The surface that this nanobody covered on its target, a cyclophilin-like domain-containing protein from Pseudomonadota, was a patch of aromatic side chains bordered by an acidic strand and exposed backbone. The effects described here are plausible but untested, since structures and outcomes alike were computed rather than measured.

Target sequence: MKLLTAAAAITTCLLMSGNVMAQNIQIKVDGKAYAGGLNGNDAAKDFAAKLPLKLKFEDFGSTERISYLPKSLNLGSAPRSCDPQKGDITYYIPWGNLAVFVRDFRPSDNLVPLGKLSPEALKAIQESGSKDVEISLVK

Starting nanobody: EVQLVESGGGLVQAGESLRLSCAASGSIFDFRLIGWYRQPPGKQREGVAAIASNGDIKYAESVKGRFAISKANAKNTVYLQMNSLRPEDTAVYYCKVYLRGRDYWGQGTQVTVSS

Here is the predicted structure of the unmutated complex.
């Protein structure tokens, strides 16, 4: 049974026809690489243009891992709110930080969706303490 | 160049209030972020409340509605008002200032909430 061919074709056609383009990223912790992706909104594109970055994360409450960006993102037309889910990469406008959600959270203003981490990348960031996390584009 | 000293911790019963203070030596006026962090017994340190230079305030979900962060610029002091305290709030509480790309930490103050 070849479920991949039917599902992949449908998903690929929908993604290729939209105004939003996915950008693959790599998350590296302790020399090991993990997968993630950015959506195609203007803030995600600006974030991608600032890569590579070496960032340290910290816990904020029990729901998110945060890291301060050196420079604010240019948001353009990106949404200024979202309903975060586990594994989401987001940008909190007032503080200028990435917020990676380790569980679902309530709909939030001033929160810009940037993309999503693989489950393995999320676990690596959850367990990274204050170690450097390298984020880069995948070509 | 920035030193932070927390005070106001102690032993209280559940439902009571405490007010923590964080006095800074030197100016923190150009801070990017000032916050309160806590380290519960046997757990990692977590942010519970912070205020950005633009006045934006964020709370951890577990303390929202019970804790209030404020700053008094004339006194170079940051406060954390903690109401309706619970045993789960037991921790060493630290203040932190993030400015000029660096974190400055206080030594911490113990808060113990008995049932």
């Amino acid at each position: 049974m070849k479920l991949l061919t039917a599902a992949a074709a449908i998903t690929t056609c929908l993604l290729m026809s939209g105004n939003v383009m996915a950008q693959n990223i790599q998350i590296k912790v302790d020399g090991k690489a993990y997968a993630g992706g950015l959506n195609g909104n203007d803030a995600a594109k600006d974030f991608a243009a600032k890569l590579p970055l070496k960032l340290k994360f910290e816990d904020f409450g029990s729901t998110e891992r945060i890291s301060y960006l050196p420079k604010s993102l240019n948001l353009g037309s990106a949404p200024r709110s979202c309903d975060p889910q586990k594994g989401d990469i987001t940008y909190y406008i007032p503080w200028g930080n990435l917020a990676v959600f380790v569980r679902d959270f309530r709909p939030s203003d001033n929160l810009v969706p940037l993309g999503k981490l693989s489950p393995e990348a999320l676990k690596a960031i959850q367990e990274s303490g204050s170690k450097d996390v390298e984020i880069s584009l995948v070509k | 160049e920035v030193q932070l000293v927390e005070s106001g911790g102690g032993l209280v019963q559940a439902g009571e209030s405490l007010r923590l203070s964080c006095a800074a030596s030197g100016s923190i006026f150009d801070f990017r972020l000032i916050g309160w962090y806590r380290q519960p017994p046997g757990k990692q340190r977590e942010g519970v409340a912070a205020i950005a230079s633009n006045g934006d305030i964020k709370y951890a979900e577990s303390v929202k509605g019970r804790f209030a962060i404020s700053k008094a610029n004339a006194k170079n002091t940051v406060y954390l008002q903690m109401n309706s305290l619970r045993p789960e709030d037991t921790a060493v509480y630290y203040c932190k200032v993030y400015l000029r790309g660096r974190d400055y930490w206080g030594q911490g103050t113990q808060v113990t909430v008995s049932s």

Residues are numbered sequentially along each chain, without an antibody numbering scheme. The target's Trp95 lay in a helical segment beside Pro94, with Phe60, Tyr68 and Tyr92 nearby on strands. The nanobody met these residues with its three binding loops, CDR1, CDR2 and CDR3. Its framework took part too: Gly47 paired with the backbone of the target's Asp59 and Gly61, and Tyr37 hydrogen-bonded to the target's Glu58.

Each design made one or more swaps in the parent sequence, meaning the best nanobody up to that point, and was compared with it.

Binding after A50I and A52F was predicted to be far weaker. Both alanines lay in CDR2, where Ala50 rested against the target's Trp95 and Ala52 grazed Pro94 and Trp95. With the larger side chains, no reliable binding pose emerged. Crowding around the tryptophan was a likely cause, though neither swap could be blamed alone.

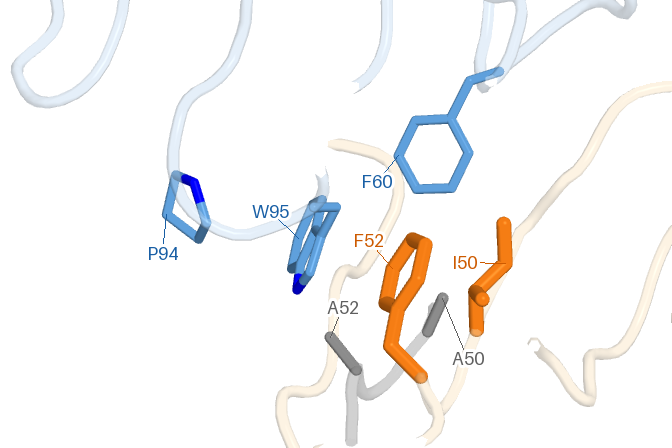
A50I and A52F near the target's Phe60, Pro94 and Trp95, with old side chains gray, new ones orange and target residues blue. In every panel, a dashed line is a polar contact in that particular model; the text follows the consensus of the predictions, so the two can differ.

Carrying D56G, the nanobody was expected to bind far worse than the parent sequence. Asp56 in CDR2 had hydrogen-bonded to the target's Tyr92 and Trp95 while lying against Pro94 and Trp95. A carboxylate suits the tyrosine hydroxyl and the indole NH, both of which are donors. Glycine offered them nothing, which probably explained why the complex could no longer be modelled with confidence.

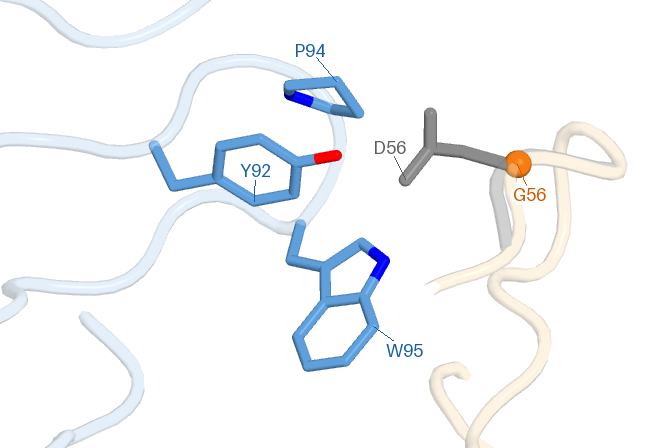
D56G, laid onto the parent's pose, with the target's Tyr92, Pro94 and Trp95.

The K96V design was computed to be a much looser binder. Lys96 in CDR3 had formed a salt bridge with the target's Glu58 and a hydrogen bond with Tyr68. Valine, short and uncharged, could make neither, and the pose became uncertain. The lysine may also have eased the repulsion between that glutamate and the nanobody's nearby Asp103.

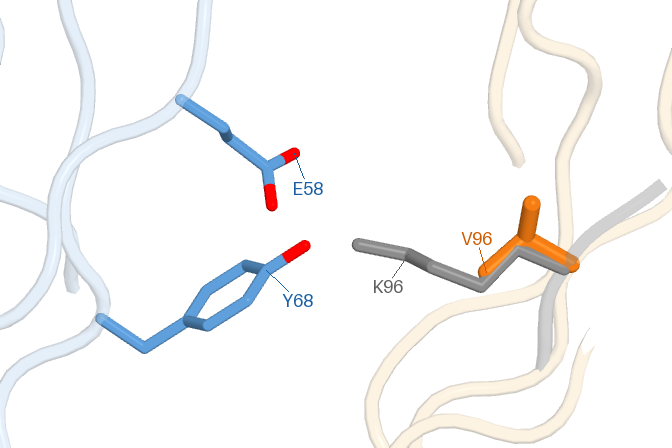
K96V, laid onto the parent's pose, with the target's Glu58 and Tyr68.

Where D56V and K58E were made together, predicted affinity fell steeply. Lys58 in CDR2 had stretched across the target's Phe60, Tyr92 and Trp95 to form a salt bridge with Glu64. Glutamate would bring a like charge to that site, while valine removed the hydrogen-bonding group of Asp56. Either could have accounted for the lack of a credible pose.

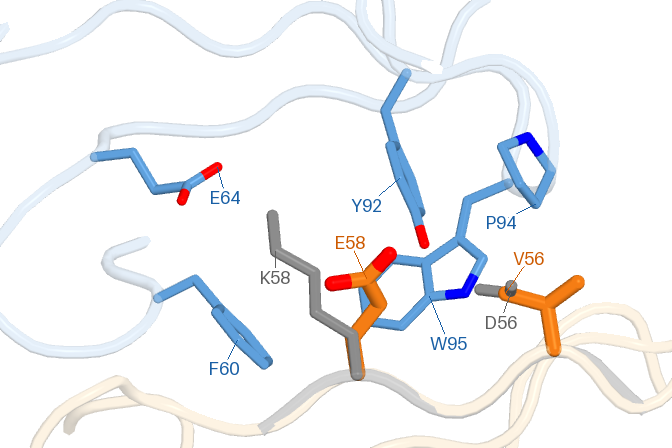
D56V and K58E, laid onto the parent's pose, with the target's Phe60, Glu64, Tyr92, Pro94 and Trp95.

Modelled binding after Y98S was far weaker. Tyr98 in CDR3 had packed against the target's Tyr68, and the serine variant found no dependable placement. Serine kept a hydroxyl but lacked the ring, suggesting that the broad aromatic surface was the useful part.

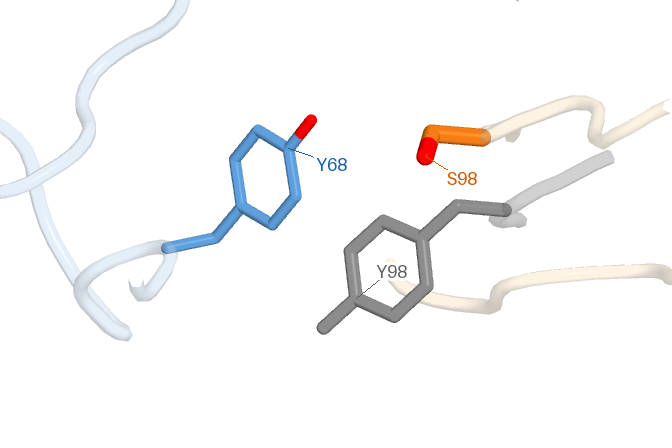
Y98S beside the target's Tyr68.

With K58M alone, the nanobody was predicted to bind much worse, and its pose was again in doubt. Methionine resembles the hydrocarbon stem of lysine and might have lain along the same target rings, but it could not form the salt bridge to Glu64. Hydrophobic packing by itself appeared insufficient here.

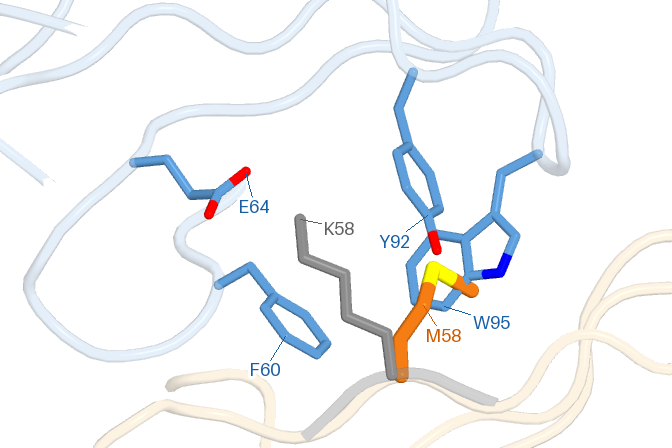
K58M, laid onto the parent's pose, with the target's Phe60, Glu64, Tyr92 and Trp95.

The L33V design was likely a tighter binder, according to the prediction. In CDR1, valine packed against the target's Tyr68 and Trp95 just as leucine had, while the nanobody's Lys96 lost its hydrogen bond to Tyr68. The contacts did not explain the gain, although a shorter side chain may have fitted more easily against the rings. This design replaced the starting nanobody as the parent sequence.

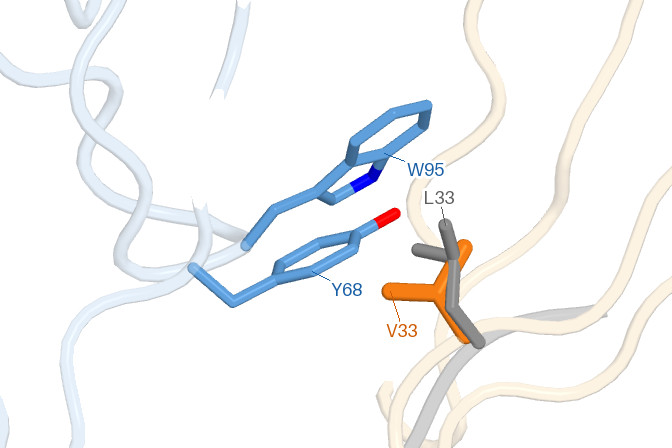
L33V with the target's Tyr68 and Trp95.

Where F29S, K58R and Y98F were combined, computed affinity climbed. Position 29 in CDR1 had no lasting contact with the target before or after, and Phe98 packed on the target's Tyr68 as the tyrosine had. Arg58 kept the salt bridge to Glu64 and the packing on Phe60 and Trp95, and also reached Tyr92, which the lysine in this parent did not. The nanobody's Asp56 gained a backbone hydrogen bond with the target's Trp95.

Arginine's flat, charged end suits a site with both rings and a carboxylate, but its share of the gain could not be separated. All three swaps were carried forward.

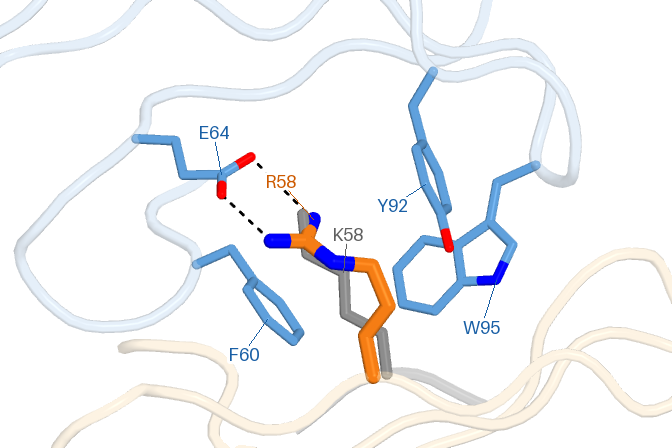
K58R among the target's Phe60, Glu64, Tyr92 and Trp95.

Binding after V33W and D103H was expected to be far weaker, with no trustworthy pose. Histidine removed a CDR3 negative charge from beside the target's Glu58, which in principle should have relieved repulsion. Tryptophan, however, put a large ring system where valine had fitted against the target's Tyr68 and Trp95. Crowding seemed the likelier cause, though the swaps were not tested apart.

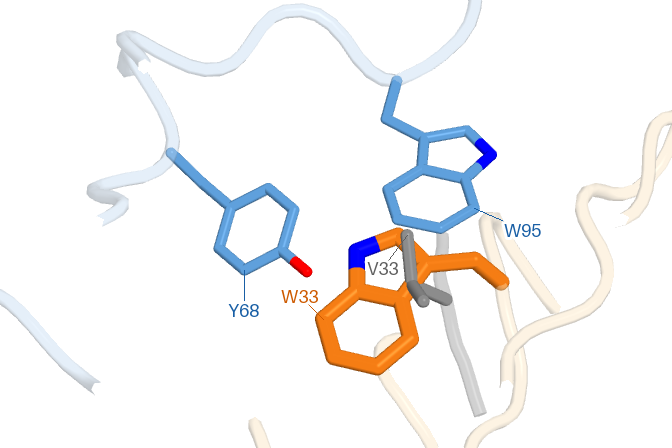
V33W with the target's Tyr68 and Trp95.

Carrying A52H, D56I and F98P, the nanobody bound far worse than the parent sequence in the model, and could not be placed reliably. Histidine enlarged a residue that now packed on the target's Trp95. Isoleucine could not reproduce the side-chain hydrogen bonds of Asp56 to the target's Tyr92 and Trp95. Proline removed the ring facing the target's Tyr68 and constrained the CDR3 backbone. Any of these might have been costly.

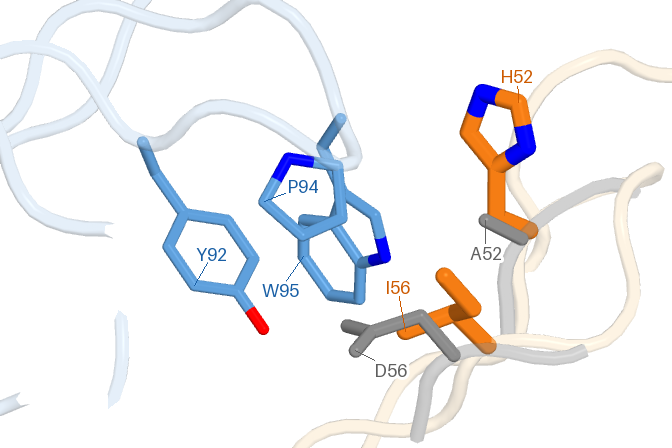
A52H and D56I near the target's Tyr92, Pro94 and Trp95.

The design with A50W, A52M and F98Y was predicted to be much looser, and it yielded no convincing complex. Tyrosine at position 98 had already been accommodated in the starting nanobody, so suspicion fell on the CDR2 swaps. Both put bulk where a methyl group had been enough to reach the target's Trp95.

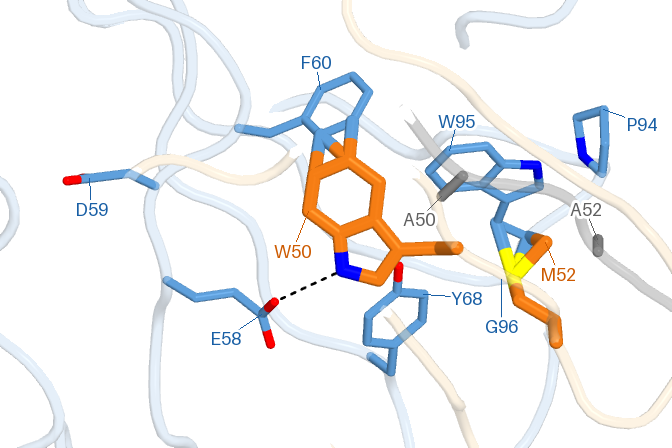
A50W and A52M with the target's Glu58, Asp59, Phe60, Tyr68, Pro94, Trp95 and Gly96.

Where S53N and F98Y were made, predicted affinity rose. Neither serine nor asparagine at position 53 in CDR2 held a steady contact with the target, and the restored Tyr98 packed on the target's Tyr68 much as phenylalanine had. The contacts offered no clear reason for the improvement, and either swap could have supplied it. Both entered the parent sequence.

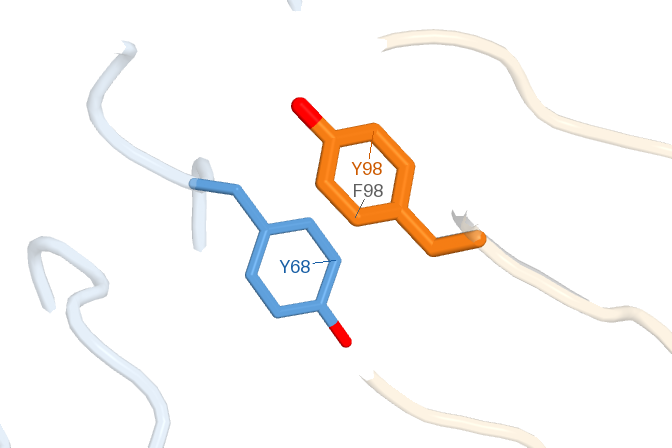
F98Y beside the target's Tyr68.

Computed binding after Y59T and Y98N was far weaker. Position 59 in CDR2 only brushed the target's Phe60 with either side chain. Asn98, however, scarcely reached the target's Tyr68, and the framework residue Glu46 lost its contact with the target's Gly61. The loss of ring packing echoed Y98S, although a contribution from Y59T could not be excluded.

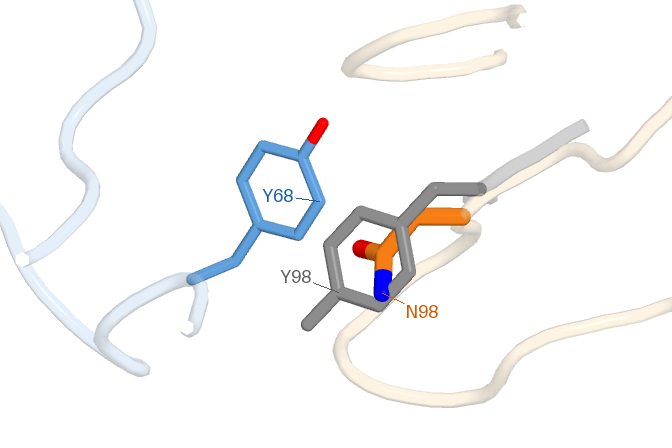
Y98N beside the target's Tyr68.

Carrying R58Y, the nanobody was expected to bind much worse, and no well-defined pose remained. An aromatic residue might seem a natural partner for the target's Phe60, Tyr92 and Trp95. Yet tyrosine was more rigid than arginine and had no positive charge for Glu64, so the outcome again pointed to a need for the salt bridge.

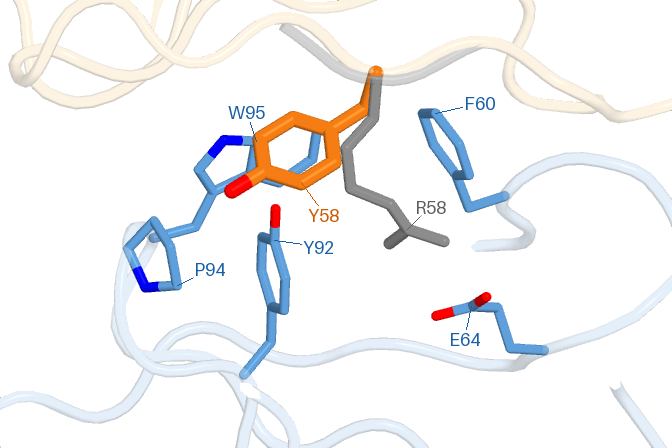
R58Y, laid onto the parent's pose, with the target's Phe60, Glu64, Tyr92, Pro94 and Trp95.

The design with R32I and R58M was modelled as a far looser binder, with an uncertain pose. Arg32 in CDR1 had packed on the target's Tyr68 and hydrogen-bonded to the backbone of Leu69, Trp95 and Gly96, a role for which isoleucine has no side-chain donors. Since methionine at position 58 had already fared badly alone, the cost of losing Arg32 could not be judged.

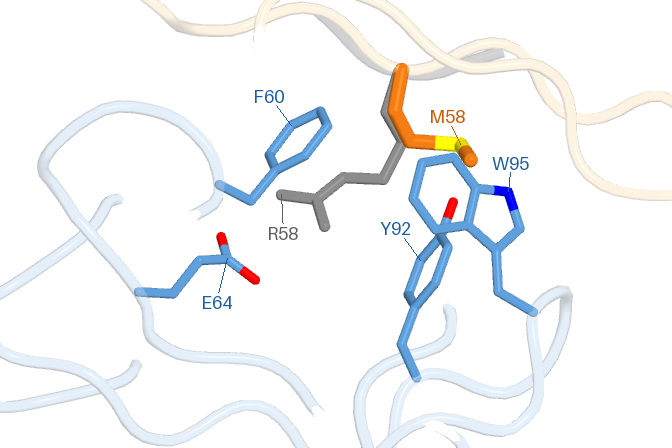
R58M, laid onto the parent's pose, with the target's Phe60, Glu64, Tyr92 and Trp95.

Where A50F and Y98M were paired, expected affinity dropped sharply and the model gave no secure placement. Phenylalanine probably crowded the target's Trp95, against which Ala50 had sat. Methionine kept position 98 hydrophobic but offered no flat face to the target's Tyr68. Their effects could not be disentangled.

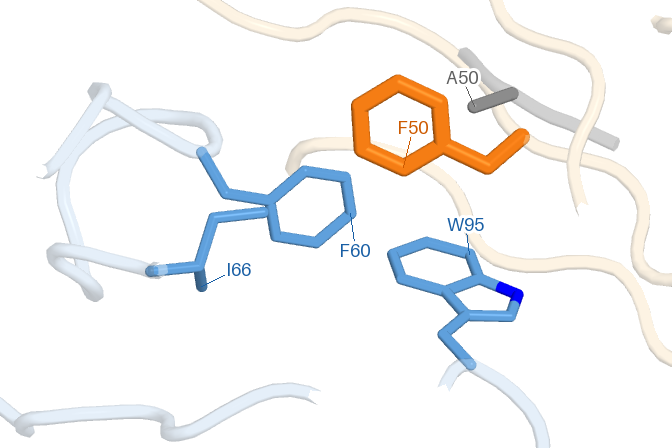
A50F near the target's Phe60, Ile66 and Trp95.

Binding after R32Q, A52L and D56G was predicted to be far weaker. Gln32 and Gly56 held no steady target contacts, so the hydrogen bonds of Arg32 and Asp56 were gone. The pose shifted, and Leu52 lay against the target's Pro94 instead of Trp95. The nanobody's Val33, Glu46 and Asn54 also lost their respective contacts with the target's Trp95, Gly61 and Pro94 backbone. D56G had been damaging by itself and may have explained much of this.

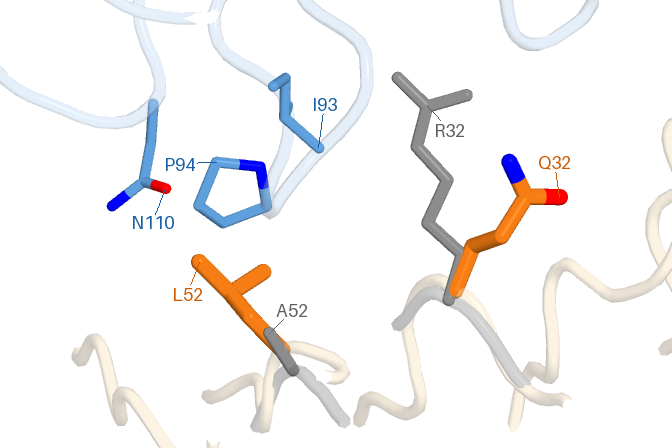
R32Q and A52L, with the parent laid onto the variant's pose, near the target's Ile93, Pro94 and Asn110.

With R58N, the nanobody was computed to bind far worse than the parent sequence. Asparagine still packed on the target's Phe60, Tyr92 and Trp95, and even added a hydrogen bond to Tyr92, but the salt bridge to Glu64 was gone. Because the ring contacts survived, this design gave the clearest indication that the charge mattered.

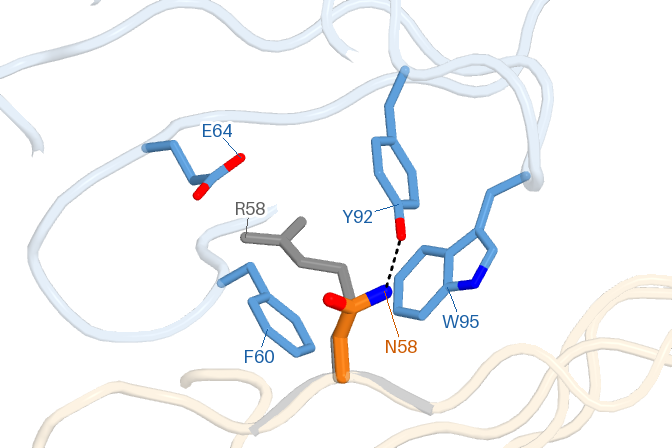
R58N among the target's Phe60, Glu64, Tyr92 and Trp95.

The best design overall carried F29S, L33V, S53N and K58R, with position 98 back at its original tyrosine. It was predicted to bind far better than the starting nanobody, and its interface was modelled with confidence.

Final nanobody: EVQLVESGGGLVQAGESLRLSCAASGSISDFRVIGWYRQPPGKQREGVAAIANNGDIRYAESVKGRFAISKANAKNTVYLQMNSLRPEDTAVYYCKVYLRGRDYWGQGTQVTVSS

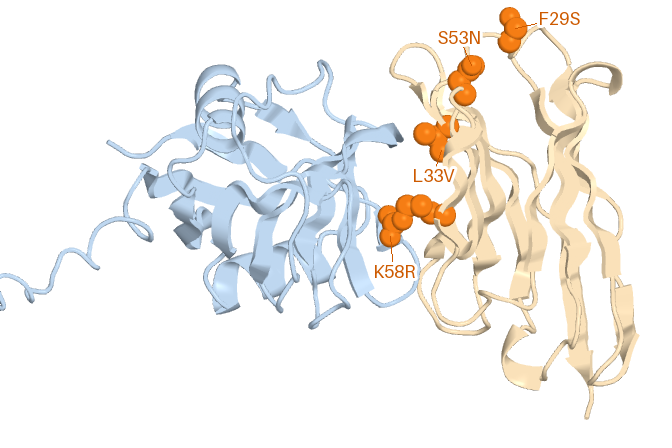
The whole final complex, with the target pale blue, the nanobody pale orange and side chains that differ from the start as orange spheres.

The predictions favored a binder that surrounded the target's Trp95 closely and gave its acidic neighbours positive partners. Single swaps supported a long, positively charged residue at nanobody position 58 for the target's Glu64, and lysine at 96 for Glu58. They also supported aspartate at 56 for the target's Tyr92 and Trp95, and valine over leucine at 33. Position 98 did best with an aromatic ring against the target's Tyr68, and both tyrosine and phenylalanine served.

Evidence from combined swaps, which was less certain, favored alanines at nanobody positions 50 and 52 and arginine at 32 to engage the target's backbone. The framework contacts of Tyr37, Gly47 and Glu61, the last a salt bridge to the target's Arg106, persisted but were never tested by a swap. The changes to avoid, on these predictions, were adding bulk against the target's Trp95, removing the ring at 98, and giving up the salt bridges at 58 and 96 or the hydrogen bonds at 56.